# Minibinder replacements against ribosomal protein S18-alanine N-acetyltransferase

The target is ribosomal protein S18-alanine N-acetyltransferase from an Armatimonadota bacterium.

Target sequence: MRLEDIEHVSRLERRCYTLPWSSSAYVTEVGNPNAYYITAQDSHGTIVGYAGMWVIMDEVHITTIAVDPDRRGLKIGERLLMDILEEGISRGATRATLEVRERNTVAHNLYLKYGFEDVAVRKNYYSDNGENAVIMWANNLVSPEYQAMLRDHKQRLIAGS

Starting binder sequence: MDRIAIHLLELLKTSYEAFKESGSIKDYRFFKHSYDKTFEYLSQNYGEENAKRILEKLFKELN

Predicted starting complex, target first:
Amino acid sequence: MRLEDIEHVSRLERRCYTLPWSSSAYVTEVGNPNAYYITAQDSHGTIVGYAGMWVIMDEVHITTIAVDPDRRGLKIGERLLMDILEEGISRGATRATLEVRERNTVAHNLYLKYGFEDVAVRKNYYSDNGENAVIMWANNLVSPEYQAMLRDHKQRLIAGS
Amino acid sequence: MDRIAIHLLELLKTSYEAFKESGSIKDYRFFKHSYDKTFEYLSQNYGEENAKRILEKLFKELN
């Protein structure tokens, strides 16, 4: 994600989330050495998704994964998650965590597919509607089993594109 | 306080409350891990004395 992408990302985020980050928050994140923010673009260069994380010591903390509502079902979210996890591993992360809205079953199923497990439920976590958050963790990102699964998922994504 | 510190403190609070509710070894391990990582981050960015003070204040409010 570049500074020039932020206006486009901010417009897309207002379509994806009821509690969007400000443009100034994204400017801060682009300059943050602990952060990693990416965009997904179509063949015309249109931003159709984005994702971001912090790498905190040996942990990936995923801050956002978002896909244009009109482009869902094309595995864009899975490709973004894959890139985030690969970058986290390359930076020395051994585990990853995220928070997901309890009712977001599509995202929750994607995270289960990538080895995330439910750890806790935080009641009334989201201030817009009082929705619960599910806290998920993927442990042992460096294990041979996890690395093999990640490679297999990546090969299936490439073959299906 | 920076956004990462705020995030880690909220995650620590959640892991503590989960452990208090369940009493399980799994929840204790996640709570202890969250505590150790939050303390390490706060110590590196704010100094050890401030990290202790911040965490003491948090647990005073939770109890």
């Amino acid at each position: 994600m570049r500074l020039e992408d932020i206006e486009h990302v901010s417009r897309l985020e207002r379509r994806c989330y009821t509690l969007p980050w400000s443009s100034s928050a994204y400017v801060t994140e682009v300059g943050n050495p602990n952060a990693y923010y990416i965009t997904a673009q179509d063949s015309h260069g249109t931003i159709v998704g984005y994702a971001g994380m912090w790498v905190i010591m040996d942990e990936v903390h995923i801050t956002t994964i978002a896909v244009d509502p009109d482009r869902r079902g094309l595995k864009i979210g899975e490709r973004l998650l894959m890139d985030i996890l690969e970058e986290g591993i390359s930076r020395g992360a051994t585990r990853a965590t995220l928070e997901v809205r309890e009712r977001n079953t599509v995202a929750h199923n994607l995270y289960l597919k990538y080895g995330f497990e439910d750890v806790a439920v935080r009641k009334n976590y989201y201030s817009d509607n009082g929705e619960n958050a599910v806290i998920m963790w993927a442990n042992n990102l460096v294990s041979p089993e996890y690395q093999a699964m990640l490679r297999d998922h990546k090969q299936r994504l490439i073959a299906g594109s | 306080m920076d956004r990462i510190a705020i995030h880690l403190l909220e995650l620590l609070k959640t892991s503590y409350e989960a452990f208090k509710e369940s009493g399980s070894i799994k929840d204790y391990r996640f709570f202890k891990h969250s505590y150790d990582k939050t303390f390490e981050y706060l110590s590196q960015n704010y100094g050890e004395e401030n990290a202790k003070r911040i965490l003491e204040k948090l647990f005073k409010e939770l109890n």

All structures and binding effects described here are computed, not measured.

## Binder helices 1 and 2

Step 1 makes the replacements R3I and K37L in the starting binder. R3, in helix 1, rests against target W21 and W54. K37, in helix 2, lies along target M57 and E59 and forms a salt bridge with D58. The variant ranks far lower, and no reliable binding position emerges. Leucine cannot pair with D58, which may contribute, although R3I could share the responsibility.

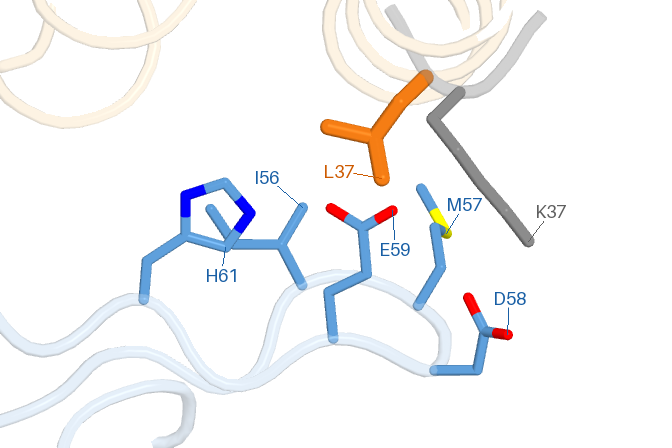
K37L is shown near target M57, D58 and E59, with the old side chain in gray, the new one in orange and target residues in blue. In every panel, a dashed line is a polar contact in that particular model; a bond that most other predictions lack is treated as absent in the text.

Step 2 tries I4F, H7N and K26L, again in the starting design. Binder I4 contacts target W54 and I56, H7 lies against W54 and hydrogen-bonds to H61, and K26 grazes D118. Predicted binding weakens greatly, and the binder's placement becomes uncertain. A bulkier residue at 4 and a shorter one at 7 plausibly spoil the fit around target W54.

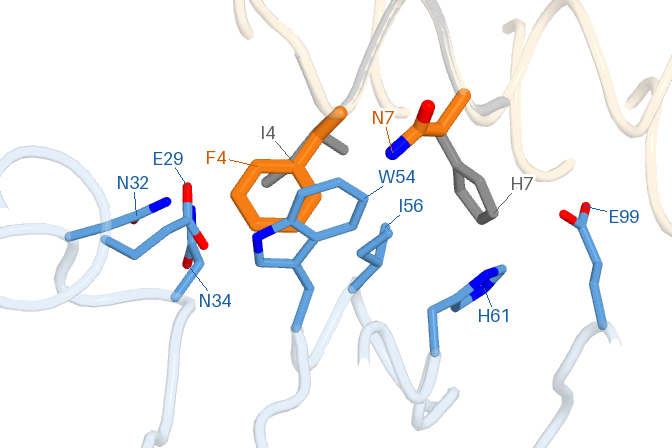
I4F and H7N are shown near target W54, I56 and H61, with the variant superimposed on the earlier design's pose.

Step 3 combines L8R and F30L. Binder L8 touches target I56, while F30 sits against V119 and W137. This pair is predicted to destabilize the complex severely, leaving no dependable model of it. Both hydrophobic patches probably suffer, one receiving a charge and the other losing an aromatic ring. The starting design stays in place.

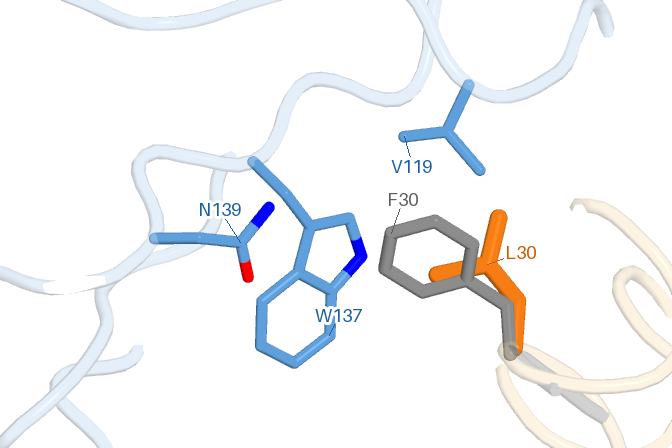
F30L is shown near target V119, W137 and N139, with the variant overlaid on the earlier design's pose.

## The polar side chains of helix 2

Step 4 introduces F19Y, D27Q and E40Q. Binder F19 has no persistent target contact, D27 brushes target V119, and E40 rests on M57. The variant ranks higher and becomes the best design so far, with all three replacements carried forward. Q27 hydrogen-bonds to the backbone of target V119, Q40 keeps the M57 contact, and Y19 remains out of contact. The new bond may help, as may removing negative charges near the target's acidic D58 and D118, but the effects cannot be separated.

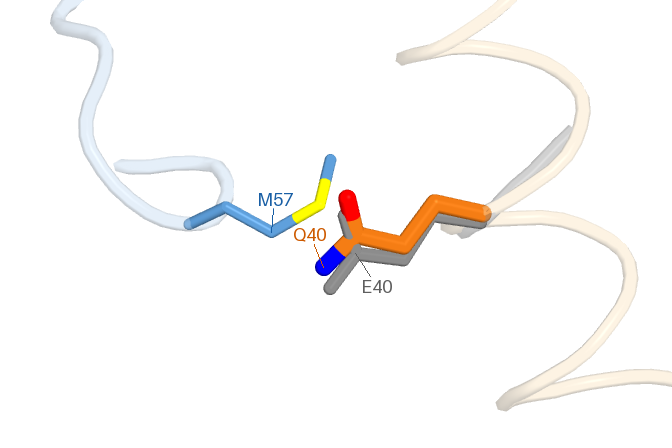
E40Q is shown beside target M57.

Step 5 adds R29K and H33N. Binder R29 makes no lasting contact, whereas H33 hydrogen-bonds to target E59 and R95 and also leans on R95. The replacements are predicted to strengthen binding, and both are kept. K29 stays clear of the target, and N33 retains the bonds to E59 and R95. A compact amide that both donates and accepts hydrogen bonds may suit these oppositely charged partners, though no new contact explains the gain.

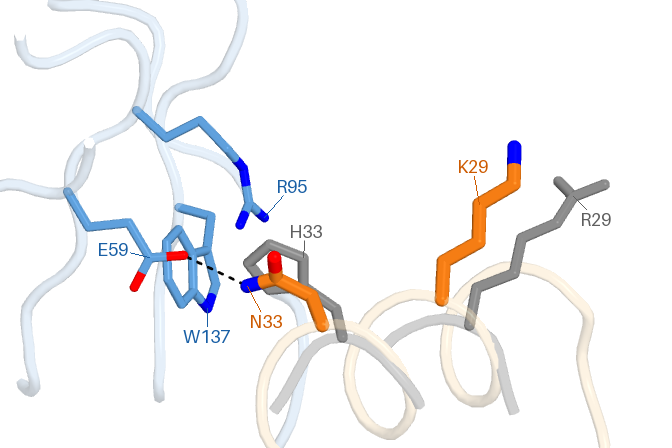
H33N and R29K are shown with target E59, R95 and W137.

## Around target W54, I135 and W137

Step 6 tests L11R and N33E. Binder L11, in helix 1, contacts target I135, and N33 links E59 and R95. The result ranks lower than the best design so far. R11 still reaches I135, and it also lies against and hydrogen-bonds to target T97 and forms a salt bridge with E99. E33 pairs with R95 but loses the bond to E59. The new salt bridges may not repay the cost of putting a charge beside I135 and an acid near E59.

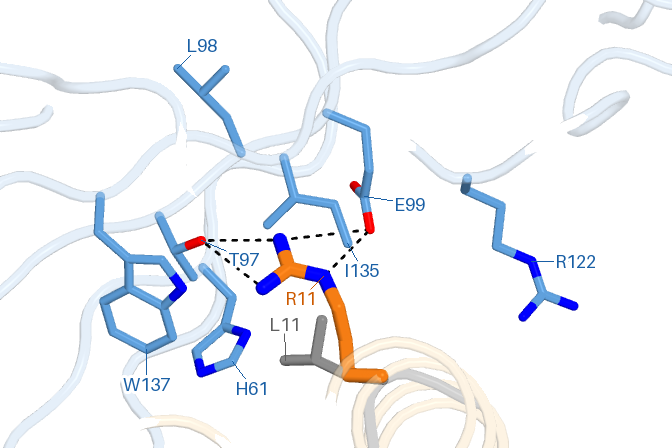
L11R is shown among target T97, E99 and I135.

In step 7 the replacements are L11E, K37N and Y41F. Binder L11 rests on target I135, K37 holds the salt bridge to D58, and Y41 lightly touches I56 and M57. The complex is predicted to be far less stable, and its arrangement is unresolved. Likely causes are an acid at a hydrophobic contact near target E99 and the loss of the positive charge facing D58.

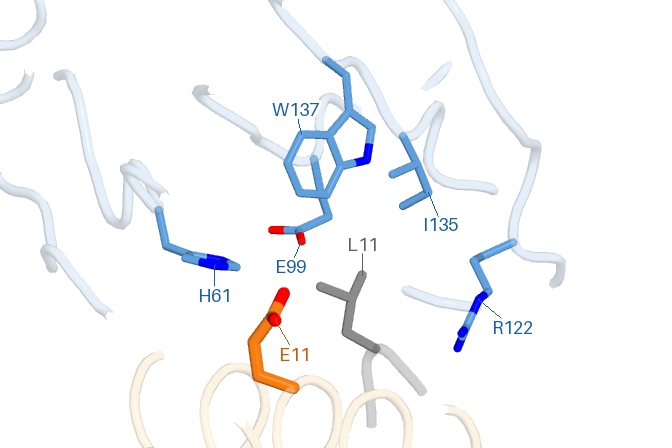
L11E is shown near target E99, I135 and W137.

Step 8 pairs H7L with F30W. Binder H7 contacts target W54 and H61, and F30 now nestles among V119, A120, I135 and W137. The ranking falls sharply, with no trustworthy placement of the binder. Leucine cannot reproduce the hydrogen bond to H61, and tryptophan may be too large for the space that phenylalanine fills.

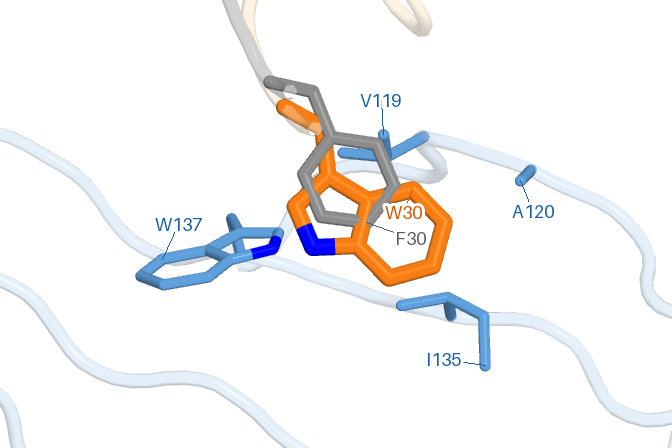
F30W is shown with target V119, A120, I135 and W137.

Step 9 makes R3L and Q27H. In the best design so far, R3 contacts target W21, A25 and W54 and forms a salt bridge with target E29, while Q27 bonds to the V119 backbone. The pair is predicted to stabilize the complex and is carried forward. L3 keeps only the W54 contact, and H27 preserves the backbone hydrogen bond. The salt bridge thus appears dispensable, but the contacts do not explain the improvement or show which replacement supplies it.

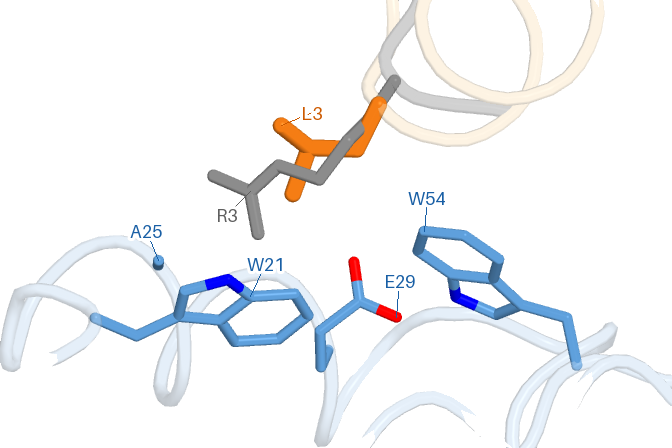
R3L is shown near target W21, A25, E29 and W54.

Step 10 introduces L11W and N33Y, replacing the leucine at target I135 and the asparagine between E59 and R95. The variant ranks far below the best design so far and has no well-defined binding position. Both new side chains are much larger than the old ones, so crowding is a reasonable explanation.

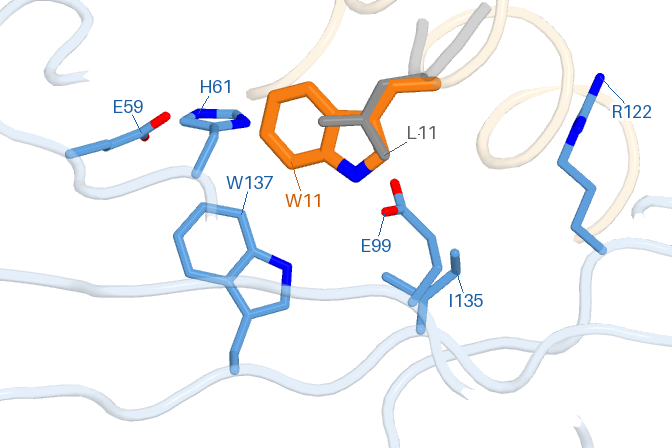
L11W is shown near target H61, I135 and W137.

Step 11 tries F30K and N33S. Binder F30 fills the patch around target V119 and W137, next to the hydrogen bonds from N33 to E59 and R95. A large weakening of binding is predicted. K30 gives up the hydrophobic contacts for a hydrogen bond to target N139, and S33 hardly reaches its partners. Binder K37 gains a salt bridge with E59 but approaches the like-charged R95, while binder I4 and T14 lose contact with target N34 and I135, respectively. Lost packing and a shortened polar link probably outweigh the new bonds.

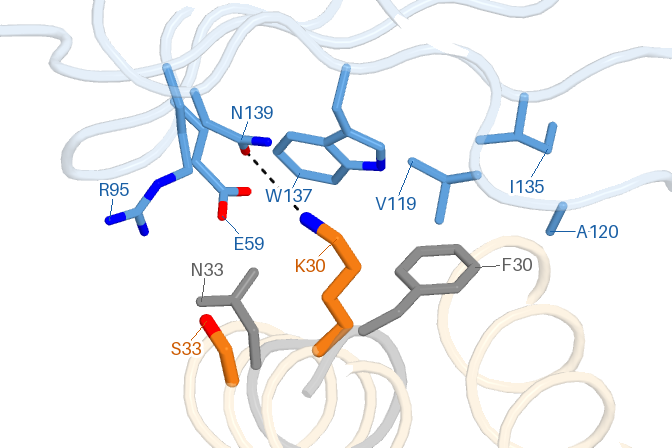
F30K and N33S are shown with target E59, R95, V119, W137 and N139.

## The target's M57 to E59 turn and R122 edge

Step 12 combines E21N and K37Y. Binder E21 only skims target K123, whereas K37 lies across M57 and E59 and pairs with D58. This variant ranks much lower, and its position on the target is uncertain. Given how little E21 touches, the bulky, uncharged tyrosine at the acidic turn is the likelier cause.

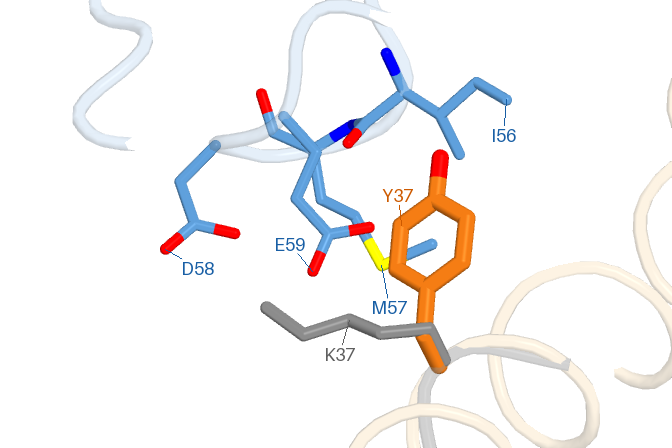
K37Y is shown near target M57, D58 and E59, with the variant superimposed on the earlier design's pose.

Step 13 makes A18L and K37L, changing an alanine at the edge of target A120 and the lysine paired with D58. Together they are predicted to destabilize the complex greatly. L18 settles against A120 and L37 against I56, M57 and E59, but the salt bridge is gone. Binder L11 and T14 also lose target I135, and N33 loses its bond to E59. The added hydrophobic contacts seem to come at the price of a poorer fit elsewhere.

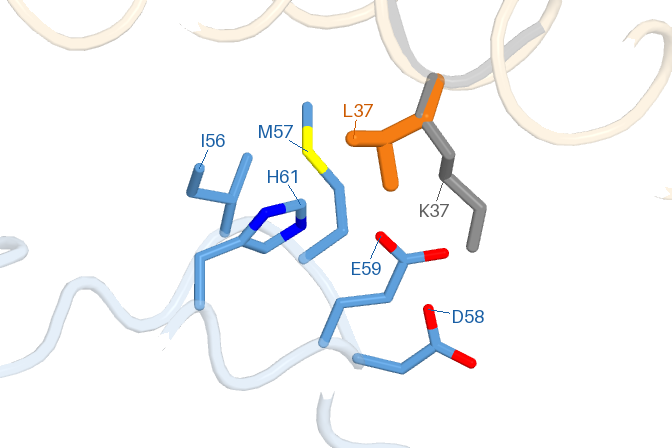
K37L is shown among target I56, M57, D58 and E59.

Step 14 tests E21Y and K37R, at the light contact with target K123 and the salt bridge with D58. Predicted binding weakens. Binder Y21 makes no steady contact. R37 keeps the lysine's contacts and adds a salt bridge to E59, but it comes close to target R95. That repulsion may offset the added attraction, although E21Y could also contribute.

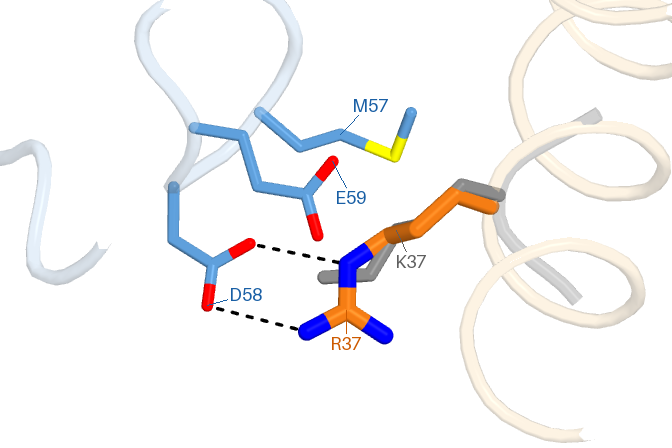
K37R is shown beside target M57, D58 and E59.

Step 15 brings together L11R, T14W and E21W. Binder L11 and T14 both contact target I135, T14 also lies against and hydrogen-bonds to R122, and E21 grazes K123. The variant ranks far lower, with no credible docked arrangement. Because R11 still allows a modelled complex in step 6, the tryptophans may add to the damage, perhaps by crowding R122 and displacing the threonine's hydrogen bond.

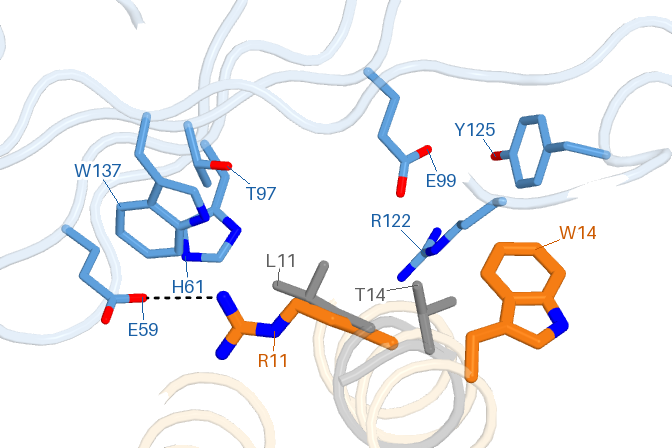
L11R and T14W are shown near target T97, E99, R122 and Y125.

Step 16 uses K37A and Y41H, replacing the binder's partner for target D58 and a tyrosine that brushes I56 and M57. The predicted loss of stability is large, and the binder cannot be placed reliably. Alanine offers neither lysine's charge nor its long chain against M57, which probably matters more than the change at the lightly engaged position 41.

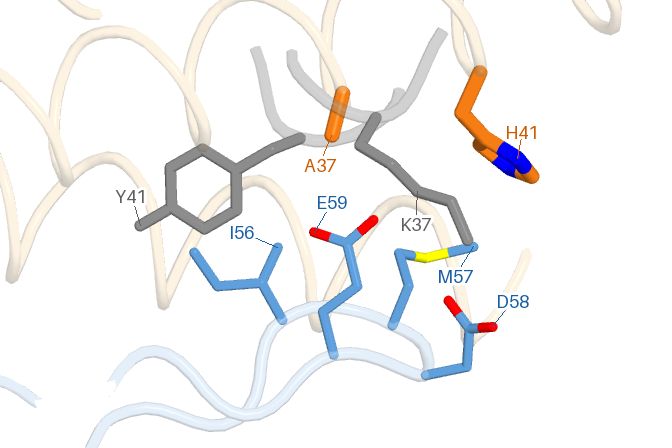
K37A and Y41H are shown near target I56, M57, D58 and E59.

## The margins of the interface

Step 17 makes E10T and Q40G. Binder E10 has only glancing contacts with target R122 and Y125, and Q40 rests on M57. The ranking drops steeply. T10 lies against R122, but G40 almost loses M57. Binder K37 gains a salt bridge with E59, and I4 loses target N34. Glycine may both uncover M57 and loosen helix 2, while E10T removes a negative charge near R122.

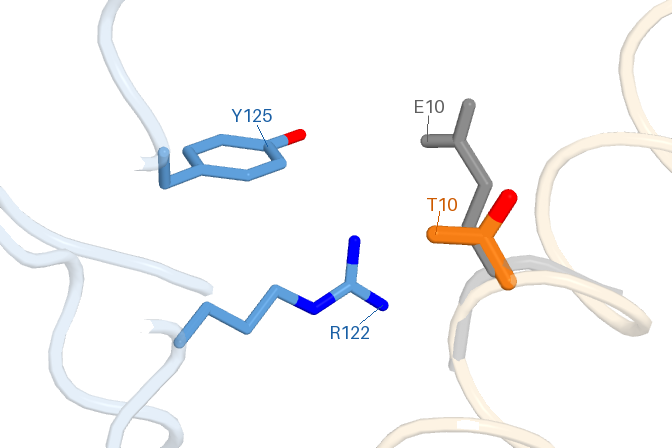
E10T is shown beside target R122 and Y125.

Step 18 tries L3R and E56K. Binder L3 touches target W54, and binder E56, in helix 3, has no regular target contact. The ranking is essentially unchanged, so the best design so far is retained. R3 contacts target A25 and W54, and K56 remains off the interface. Position 3 appears to accept either side chain, perhaps because both offer W54 an aliphatic surface.

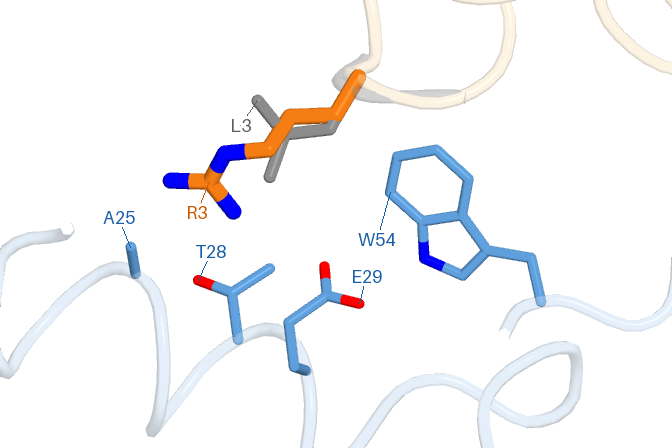
L3R is shown near target A25, E29 and W54.

Step 19 introduces H27D and K37E. Binder H27 bonds to the backbone of target V119, and K37 pairs with D58. The replacements are predicted to weaken binding severely, and no reliable complex results. Glutamate probably repels target D58 and E59. Aspartate, which hardly reaches V119 in the starting design, likely forfeits the backbone bond as well.

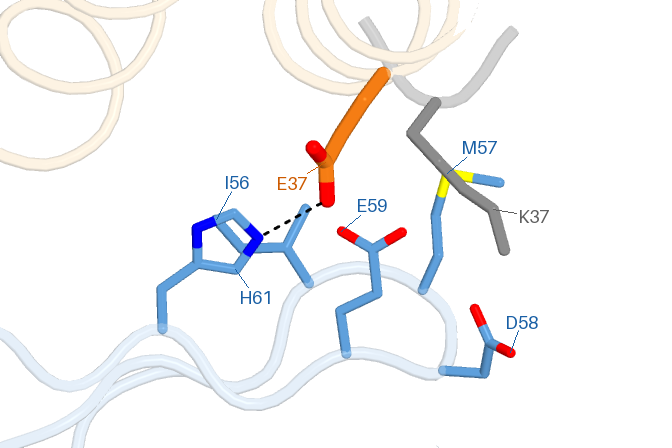
K37E is shown near target M57, D58 and E59.

## The whole interface

The best design overall comes from step 9 and carries R3L, F19Y, D27H, R29K, H33N and E40Q relative to the start. It ranks far higher than the starting design, and its interface is predicted with confidence.

Final binder sequence: MDLIAIHLLELLKTSYEAYKESGSIKHYKFFKNSYDKTFQYLSQNYGEENAKRILEKLFKELN

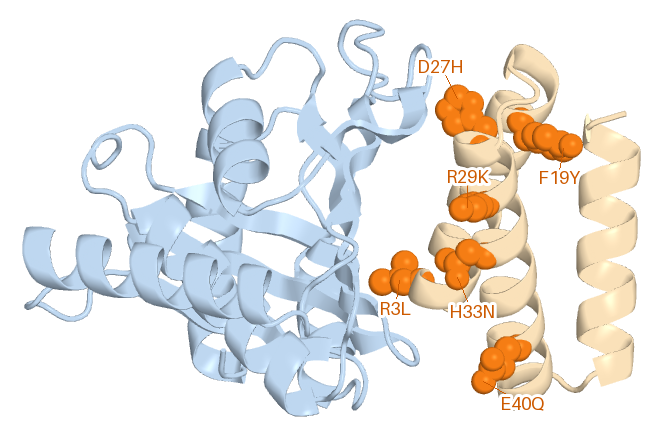
The final complex is shown with the target in pale blue, the binder in pale orange and the side chains that differ from the start as orange spheres.

Because every step changes several residues, preferences at single positions are inferences. On helix 1, the predictions favor moderately sized hydrophobic residues: I4 and L8 at the target's W54 and I56 patch, and L11 at I135. They also favor keeping H7 for its hydrogen bond to target H61 and T14 for its bond to R122. Position 3 accepts leucine or arginine beside target W54.

On helix 2, the predictions favor phenylalanine at 30, against target V119, A120, I135 and W137, and histidine or glutamine at 27 to reach the V119 backbone. Position 33 is best served by a neutral side chain such as asparagine that bonds to both target E59 and R95. Lysine at 37 pairs with target D58, and every variant replacing it ranks lower, even with arginine. Position 40 appears to need a side chain long enough to cover target M57.

The predictions disfavor charges at the hydrophobic contacts, bulkier aromatic residues at closely fitted positions, an acid facing target D58 and E59, and extra salt bridges gained at the expense of existing packing or hydrogen bonds.